Mutating a minibinder against an AraC family ligand-binding domain

The starting design was a 68-residue minibinder that lay edge to edge with a strand of its target, an AraC family ligand binding domain-containing protein from Bacillota. All structures and outcomes here were computed rather than measured.

Target sequence: MEDAYVLQLRNRNFSDFYLCFCGYAKCEPLHNFGPAVRPNYLIHLILEGKGKYIVDNNRYELEAGQGFLIEPEIQTFYEADKENPWTYLWIGFAGTRAKEYLEEIGLGNGRKTFCCSHLPELKLMLVNILKRNTYSLENEFLRQSFLYSLVP

Starting design: QDDGNKLEVNFKFKEITEKQLKKDIKKIKKFFGIDDDDDDDDIEVSVEYDEDKKEYFLRVDFKGYLNQ

Computed backbone of the complex, before any changes:
């Protein structure tokens, strides 16, 4: 990645739906990840540029204004475009109710990509969450609030 | 208290020199909307080494949020 800001979190008090990590990156040309599997959910939101996402033998060409979902234990691959590589946010989360919440907004079970019209607002919220890198009850609630903002 | 949470910043292809570090801090302040000519900033930056990746990164801590 060319420029990356990554928040890594430990010692969480929630089990049903919780933030594990999040970040922002401006990717270099052809920056890629996978094929790989993960133990958590991960949503990428594309702010600028474009790239491709491969899951379940389906290939998706994605660009600014779109996002994609990575589900636990499902093999995925993604790669930034050579000429116009994406800049994205990513939000890693887990919990016993995460699948249920995603299904309520129509994600999972075959739908792996989506459009997002409020990306500038989500970026501002993410930047604020990145600044709150210490453990406190206030920060835990703010992280939960941010995470729930992804469900409506 | 060190709870294991951390904000990591990686700028690819940067040398670890005093001059480059000052540029990197200015870039970080711009990203977070912090006035770079204000000496009372709430930001601490240190260079750390990632043993798994065999590379350096910047650890950033915001003083206003350290005691919350």
């Amino acid at each position: 990645m060319e420029d990356a800001y990554v928040l890594q979190l430990r010692n969480r008090n929630f089990s049903d739906f919780y933030l594990c990590f999040c970040g922002y990156a401006k990717c270099e040309p052809l920056h890629n990840f996978g094929p790989a599997v993960r133990p958590n959910y991960l949503i990428h939101l594309i702010l600028e540029g474009k790239g491709k996402y491969i899951v379940d033998n389906n290939r998706y060409e994605l660009e600014a204004g779109q996002g994609f979902l990575i589900e636990p234990e499902i093999q995925t691959f993604y790669e930034a475009d050579k000429e116009n590589p994406w800049t994205y946010l990513w939000i890693g989360f887990a919990g016993t109710r995460a699948k249920e919440y995603l299904e309520e907004i129509g994600l999972g079970n075959g739908r792996k990509t989506f459009c997002c019209s409020h990306l500038p607002e989500l970026k501002l919220m993410l930047v604020n969450i990145l600044k709150r890198n210490t453990y406190s009850l206030e920060n835990e609630f703010l992280r939960q609030s941010f995470l729930y903002s992804l469900v409506p | 208290q060190d709870d294991g949470n951390k904000l990591e910043v990686n700028f690819k292809f940067k040398e670890i020199t005093e001059k480059q570090l000052k540029k990197d801090i200015k870039k970080i302040k711009k990203f977070f909307g912090i006035d770079d000519d204000d000496d009372d900033d709430d930001i601490e930056v240190s260079v750390e080494y990632d043993e798994d990746k065999k590379e350096y990164f910047l650890r950033v801590d915001f003083k206003g949020y350290l005691n919350q």

Residues are the binder's unless marked as the target's. Lys6, Glu8 and Asn10 of the first strand formed backbone hydrogen bonds with target Gln8, Val6 and Ala4. Phe31 and Phe32, on the first helix, rested against target Tyr5, Val127 and Leu130, while residues in and near the second helix met the target's Lys131 to Ser136 stretch. Each trial was compared with the best design so far, called the parent sequence.

Trial 1. D3E, E8L, F11E and K27R came together. Asp3 had contacted target Tyr135, Glu8 had paired with target Val6, Phe11 had leaned on target Asp3 and Tyr5, and Lys27 had formed a salt bridge with that aspartate. The set was predicted to be deleterious. Leu8 and Arg27 preserved their predecessors' bonds, but Glu3 left target Tyr135 and Glu11 found no steady partner. Trading a ring for an acid near target Asp3 may have contributed.

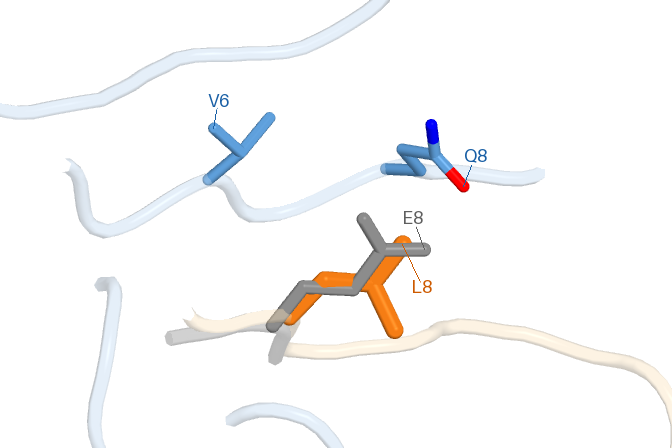
E8L with target Val6 and Gln8; in the close-ups, the old side chain is gray, the new one orange and the target's residues blue. Throughout, dashed lines are the polar contacts of just the one model drawn; some don't hold up in repeat predictions, and the text doesn't count them.

Trial 2. L7I and E8V altered the paired strand, where Leu7 had touched target Leu7, Leu130 and Asn133, while F31I and F32Y altered both rings over target Leu130. The variant was far inferior by the score and could not be placed reliably. Reshaping three hydrophobic side chains around one target leucine probably spoiled the fit.

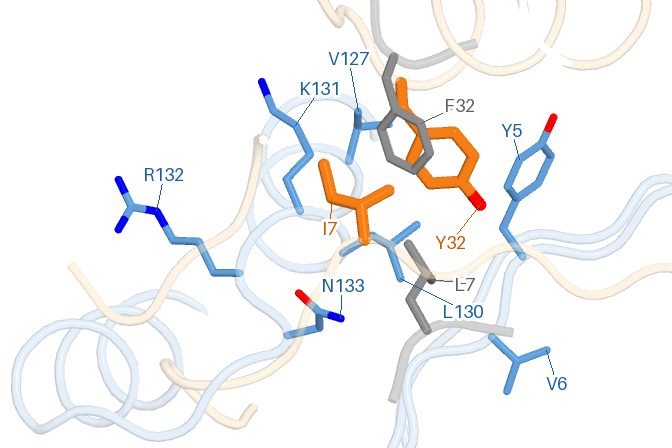
F32Y and L7I, laid onto the parent's pose, near target Tyr5, Val127, Leu130 and Asn133.

Trial 3. F31L and F32I replaced the same rings. D61Y removed an aspartate bonded to target Asn133, and Y65F changed a tyrosine lying against target Lys131 and Arg132. This was predicted to be strongly deleterious, and no dependable complex emerged. Smaller aliphatic side chains may not have filled the space the rings had occupied.

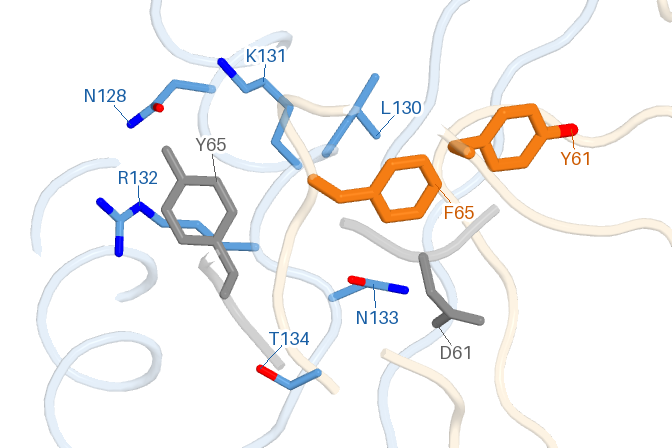
Y65F and D61Y, laid onto the parent's pose, near target Lys131, Arg132, Asn133 and Thr134.

Trial 4. E8I alone changed the strand residue paired with target Val6. It was predicted to be neutral and was not kept. Ile8 retained the pairing and added contact with target Gln8. A bond between backbones needs no particular side chain, which may explain the tolerance.

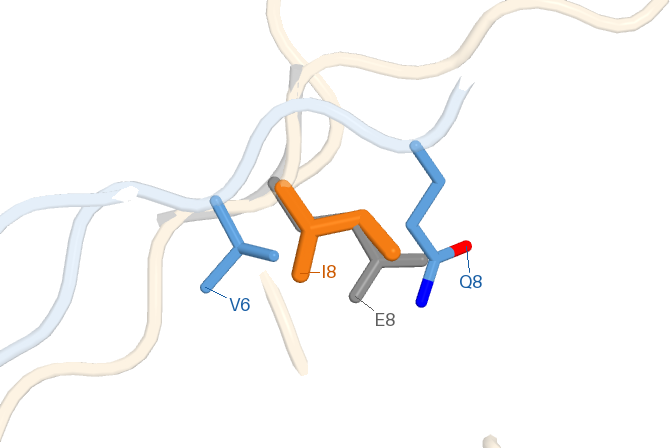
E8I with target Val6 and Gln8.

Trial 5. E8I returned with K12G, D38V and K63D. Loop residue Lys12 had touched target Met1, paired with target Glu2 and formed a salt bridge with target Glu28; Asp38 and Lys63 had no steady contacts. The combination was predicted to be beneficial and became the parent sequence. Asp63, in the second helix, now hydrogen-bonded to target Thr134, while Gly12 only grazed target Glu2. Asp61 lost its bond, and Tyr65 left target Lys131 and Arg132. An acid may suit the neighbourhood of those basic residues better than lysine did, but no single mutation could be credited.

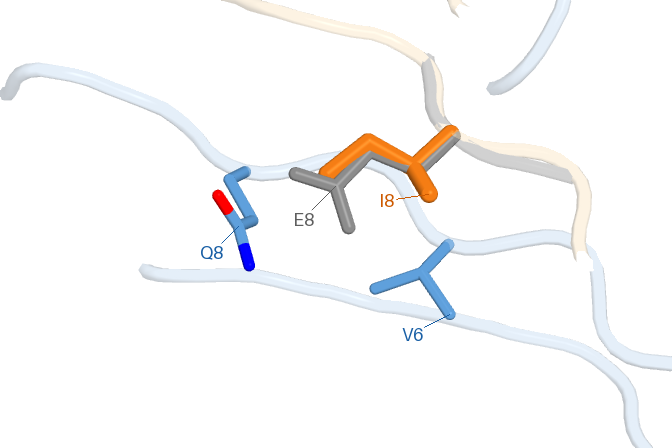
E8I beside target Val6 and Gln8.

Trial 6. The mutations were K6F, K27R, F31D and V60H. Lys6 had paired with target Gln8, Lys27 had engaged target Asp3, Phe31 had covered target Tyr5, Tyr24, Val127 and Leu130, and Val60 had brushed target Asn133. The score placed the variant far below the parent, with its position on the target uncertain. A charge on that hydrophobic patch was the likeliest cause.

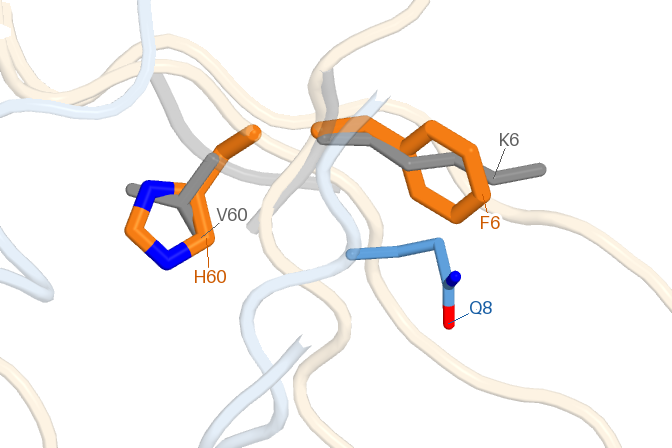
K6F and V60H with target Gln8.

Trial 7. N5M, N10R, F31Y and V60T were combined. Asn5, in a loop, had touched target Leu9 and bonded to the backbone of target Arg10 and Asn133; Asn10 had paired with target Ala4, and Phe31 and Val60 sat as before. The prediction was strongly deleterious, without a credible binding arrangement. Methionine cannot reproduce asparagine's side-chain bonds, and the hydroxyl of Tyr31 may have suited its nonpolar surroundings poorly.

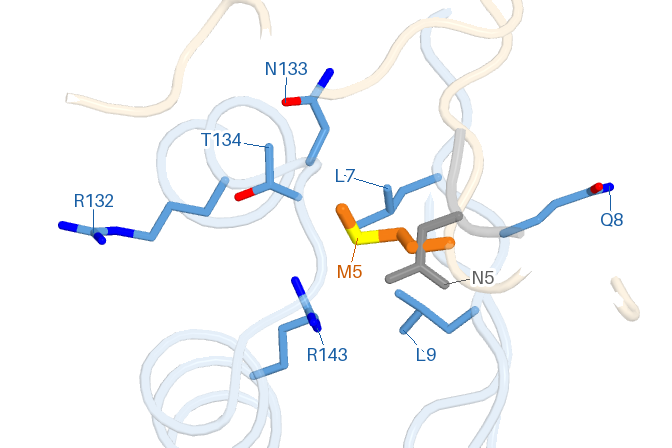
N5M near target Leu9, Asn133 and Thr134.

Trial 8. D42L changed a residue in an acidic loop that had no steady target contact. It was superior by the score and was carried forward. Leu42 also stayed off the target. Elsewhere, Asp61 regained its bond to target Asn133, Leu7 lost touch with that residue, and Asp3 lost a bond to target Arg12. These contacts did not explain the gain, though easing repulsion within the loop was one possibility.

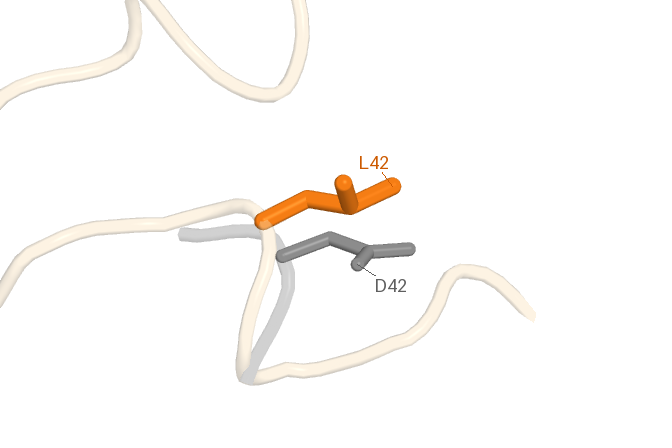
D42L, with no target residue close enough to draw.

Trial 9. N5Y, I8V, F11R and F13K changed the backbone-binding Asn5, the paired Ile8, the Phe11 that lay on target Asp3 and Tyr5, and the non-contacting Phe13. The result was far inferior by the score. The new Tyr5 reached widely, touching target Tyr135 and Arg143 and bonding to target Glu140. However, Asp3 lost target Tyr135, and Arg11 merely skimmed target Met1. The new contacts apparently did not make up for the old ones.

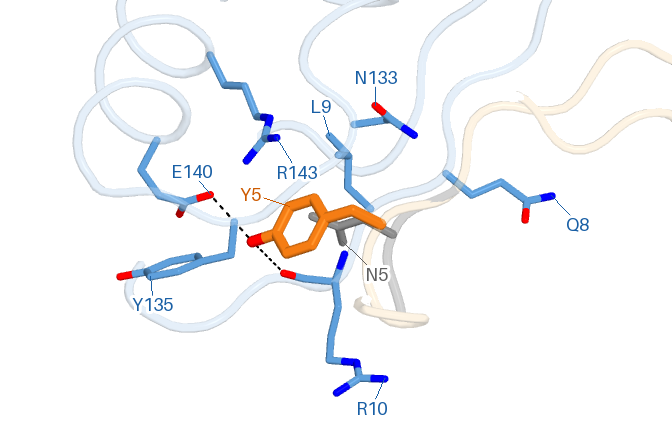
N5Y near target Leu9, Tyr135, Glu140 and Arg143.

Trial 10. S46E altered a second-strand serine with no steady target contact. The predicted effect was neutral, so the parent sequence stood. Glu46 made no contact either, which probably explained the indifference.

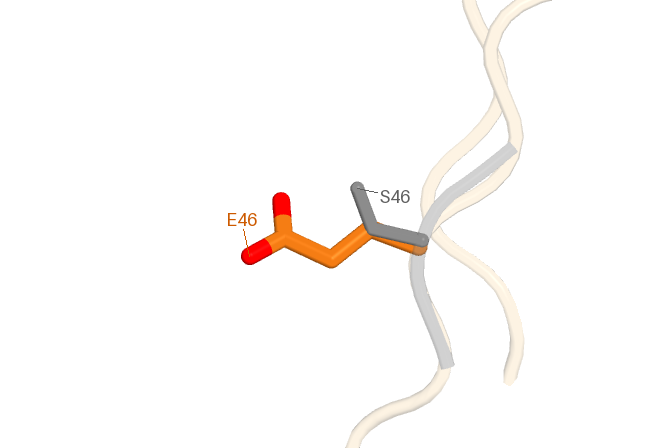
S46E, with no target residue near enough to draw.

Trial 11. N5Y was joined by G12A, D61E and F62V. Asn5 and Asp61 had both bonded to target Asn133, Gly12 had grazed target Glu2, and Phe62 had rested on target Lys131. The set was predicted to be strongly deleterious. The binder shifted: Glu61 and Val62 lost contact, Leu7 left target Leu130, and the new Tyr5 touched target Tyr135 while Asp3 no longer did. Valine was probably too short to stand in for the ring at position 62.

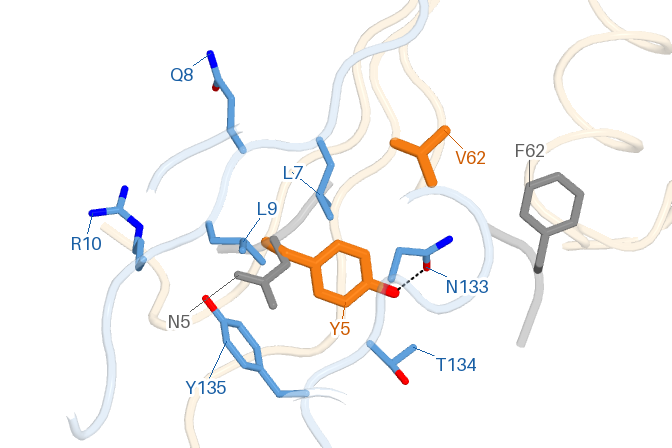
N5Y and F62V near target Leu9, Asn133 and Tyr135.

Trial 12. G64K added a side chain at a second-helix position with no steady target contact. It was predicted to be neutral and was not adopted. Lys64 found no partner, suggesting a tolerant position outside the interface.

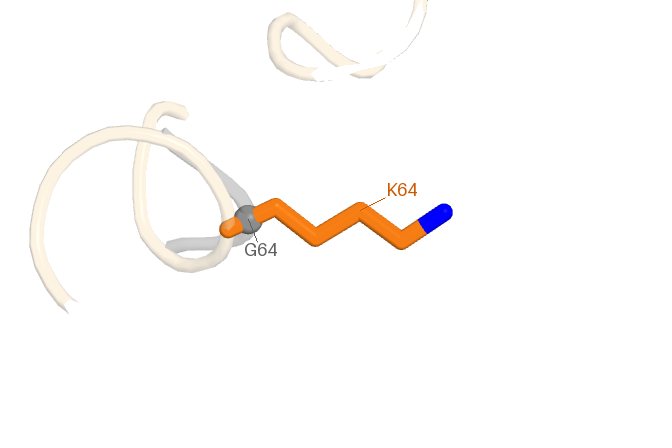
G64K, with no target residue close enough to draw.

Trial 13. G4L, L7K, G12S and D63A came together. The two glycines had only brushed the target, Leu7 had pressed on target Leu130, and Asp63 had bonded to target Thr134. The variant was far inferior by the score and lacked a trustworthy placement. Lysine would bring charge to a hydrophobic contact, and alanine has no polar group to offer the threonine; either could have mattered.

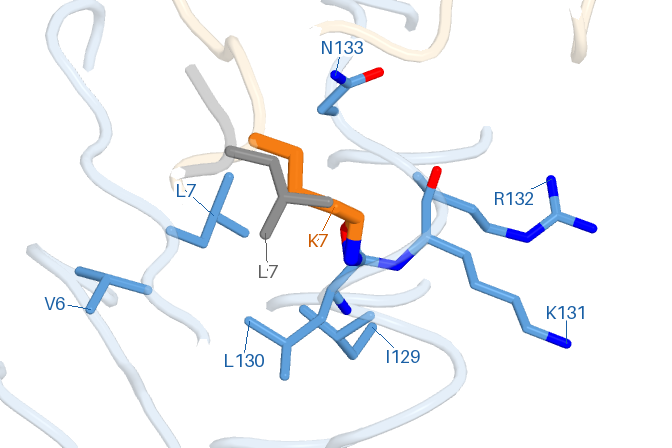
L7K near target Leu7, Leu130 and Asn133.

Trial 14. N5D and K6Q changed the residues bonded to target Arg10 and Gln8, while F11V and F32Y changed two rings touching target Tyr5. Together they were predicted to be strongly deleterious, leaving the complex poorly defined. Aspartate lacks asparagine's hydrogen-bond donor and valine covers less surface than phenylalanine, so several anchors may have weakened at once.

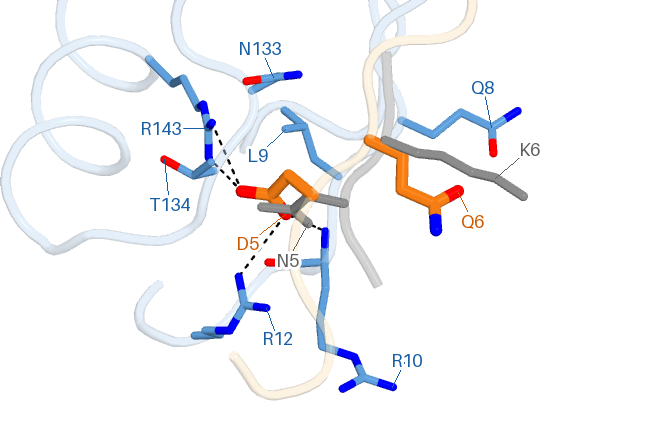
N5D and K6Q near target Gln8, Leu9, Arg10 and Asn133.

Trial 15. N5S, L7D, E15L and D61S replaced two partners of target Asn133 (Asn5 and Asp61), the leucine on target Leu130, and the non-contacting Glu15. By the score this was greatly inferior, and the prediction found no convincing fit. Burying an acid against target Leu130 was a plausible cause.

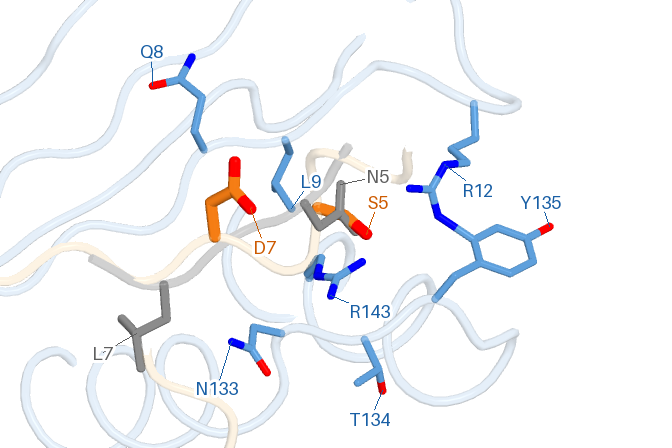
N5S and L7D near target Gln8, Leu9 and Asn133.

Trial 16. D3M, N5Y, L7A and N10Q changed residues that had engaged target Tyr135, Arg10, Leu130 and Ala4, respectively. The outcome was predicted to be strongly deleterious. Gln10 kept the strand pairing and the new Tyr5 bonded to target Glu140 and Arg143, but Met3 made no steady contact and Ala7 touched only target Asn133. Alanine seemed too small to reach target Leu130.

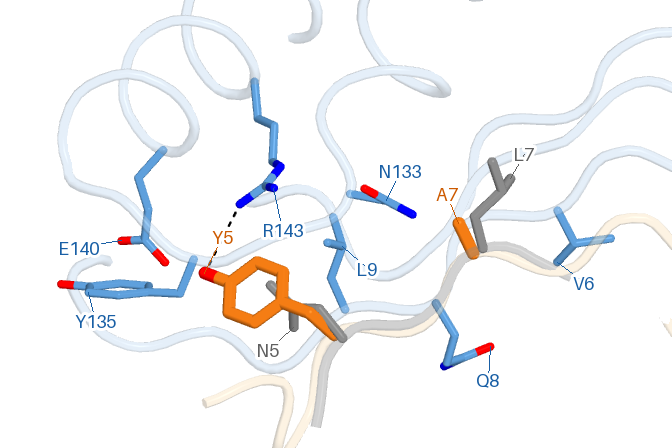
N5Y and L7A near target Leu9, Asn133, Glu140 and Arg143.

Trial 17. K6R, F11L, K27H and F62M altered the partner of target Gln8, the ring on target Asp3 and Tyr5, the salt bridge to target Asp3, and the ring on target Lys131. The variant was inferior by the score. Arg6 kept the pairing and Met62 still met target Lys131, but Leu11 lost target Tyr5, and His27 made a hydrogen bond instead of a salt bridge. Similar side chains apparently preserved only part of the fit.

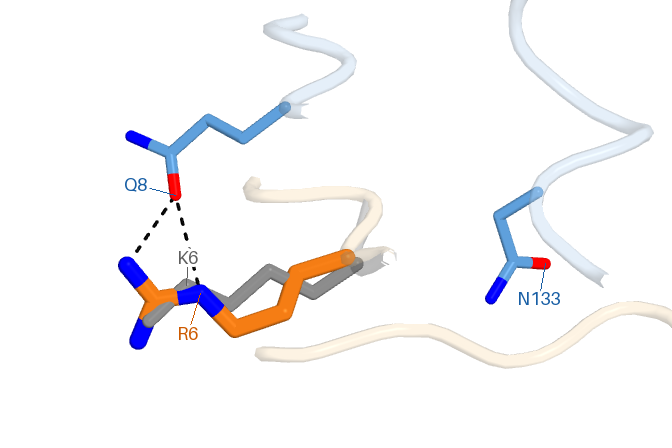
K6R with target Gln8 and Asn133.

Trial 18. D24A, D36E, F57Y and G64K lay in the first helix, a loop, the third strand and the second helix, none in steady contact with the target. They were predicted to be beneficial and entered the parent sequence. The new residues made no steady contacts either, so the interface did not explain the gain. Alanine favors helices more than aspartate does and may have steadied the helix carrying Phe31 and Phe32, but this was not isolated.

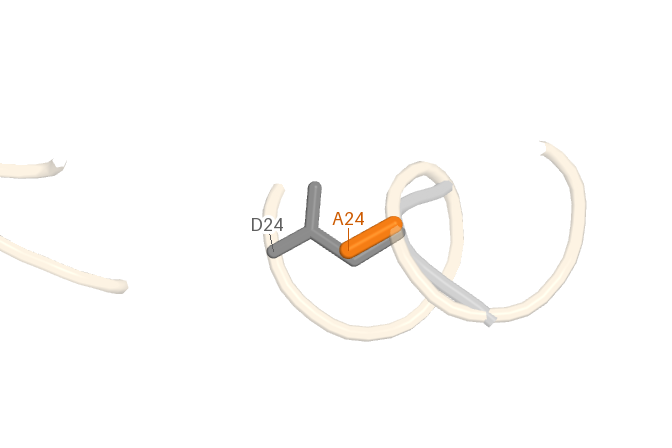
D24A, with no target residue near enough to draw.

Trial 19. L7I and F31Y changed two residues on target Leu130, V60P one that brushed target Asn133, and D63H the partner of target Thr134. This was predicted to be strongly deleterious. The binder moved, and although Ile7 and Tyr31 still touched target Leu130, both Tyr31 and Phe32 lost target Val127. The bonds from positions 61 and 63 also vanished. The added hydroxyl, or proline's disruption of the third strand, may have disturbed the fit.

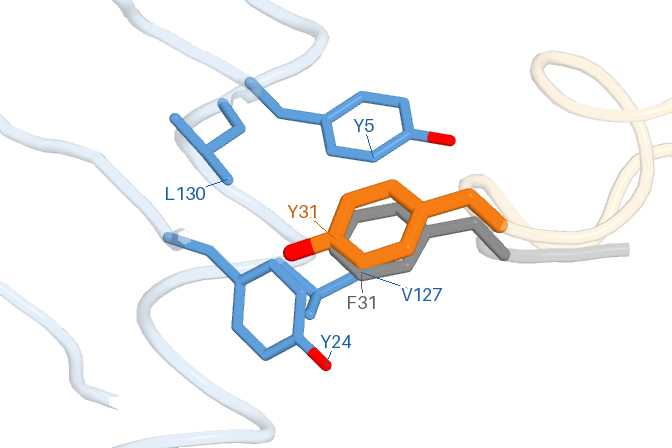
F31Y with target Tyr5, Tyr24, Val127 and Leu130.

The best design came from trial 18 and carried E8I, K12G, D24A, D36E, D38V, D42L, F57Y, K63D and G64K. It was far superior to the start by the score, with a confidently predicted interface.

Final design: QDDGNKLIVNFGFKEITEKQLKKAIKKIKKFFGIDEDVDDDLIEVSVEYDEDKKEYYLRVDFDKYLNQ

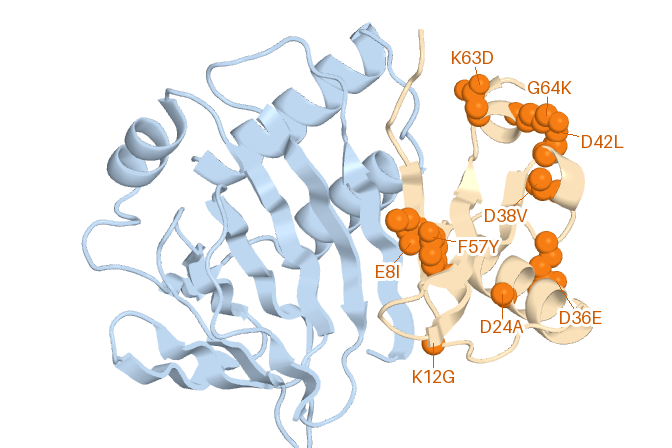
The final complex, with the target pale blue, the binder pale orange and the side chains that differ from the start as orange spheres.

The predictions favored a binder that paired positions 6, 8 and 10 with the target's strand and covered the hydrophobic patch beside it. That meant phenylalanines at 31 and 32 over target Tyr5, Val127 and Leu130, with Leu7 on target Leu130, Val9 and Phe11 on target Tyr5, and Phe62 on target Lys131. Around this core they favored short polar side chains: Asp3 at target Tyr135, Asn5 at the backbone of target Arg10 and Asn133, Asp61 at target Asn133 and Asp63 at target Thr134. Lys27 supplied a positive charge for target Asp3. Position 8 accepted either glutamate or isoleucine, the Lys12 salt bridge appeared dispensable, and some gains came from outside the interface.

The predictions disfavored variants with charged residues on the hydrophobic patch, smaller or hydroxyl-bearing replacements for the phenylalanines at 11, 31 and 32, or any tested substitute for Asn5, even a tyrosine that reached more of the target. Because those mutations always came in groups, each warning remained an inference.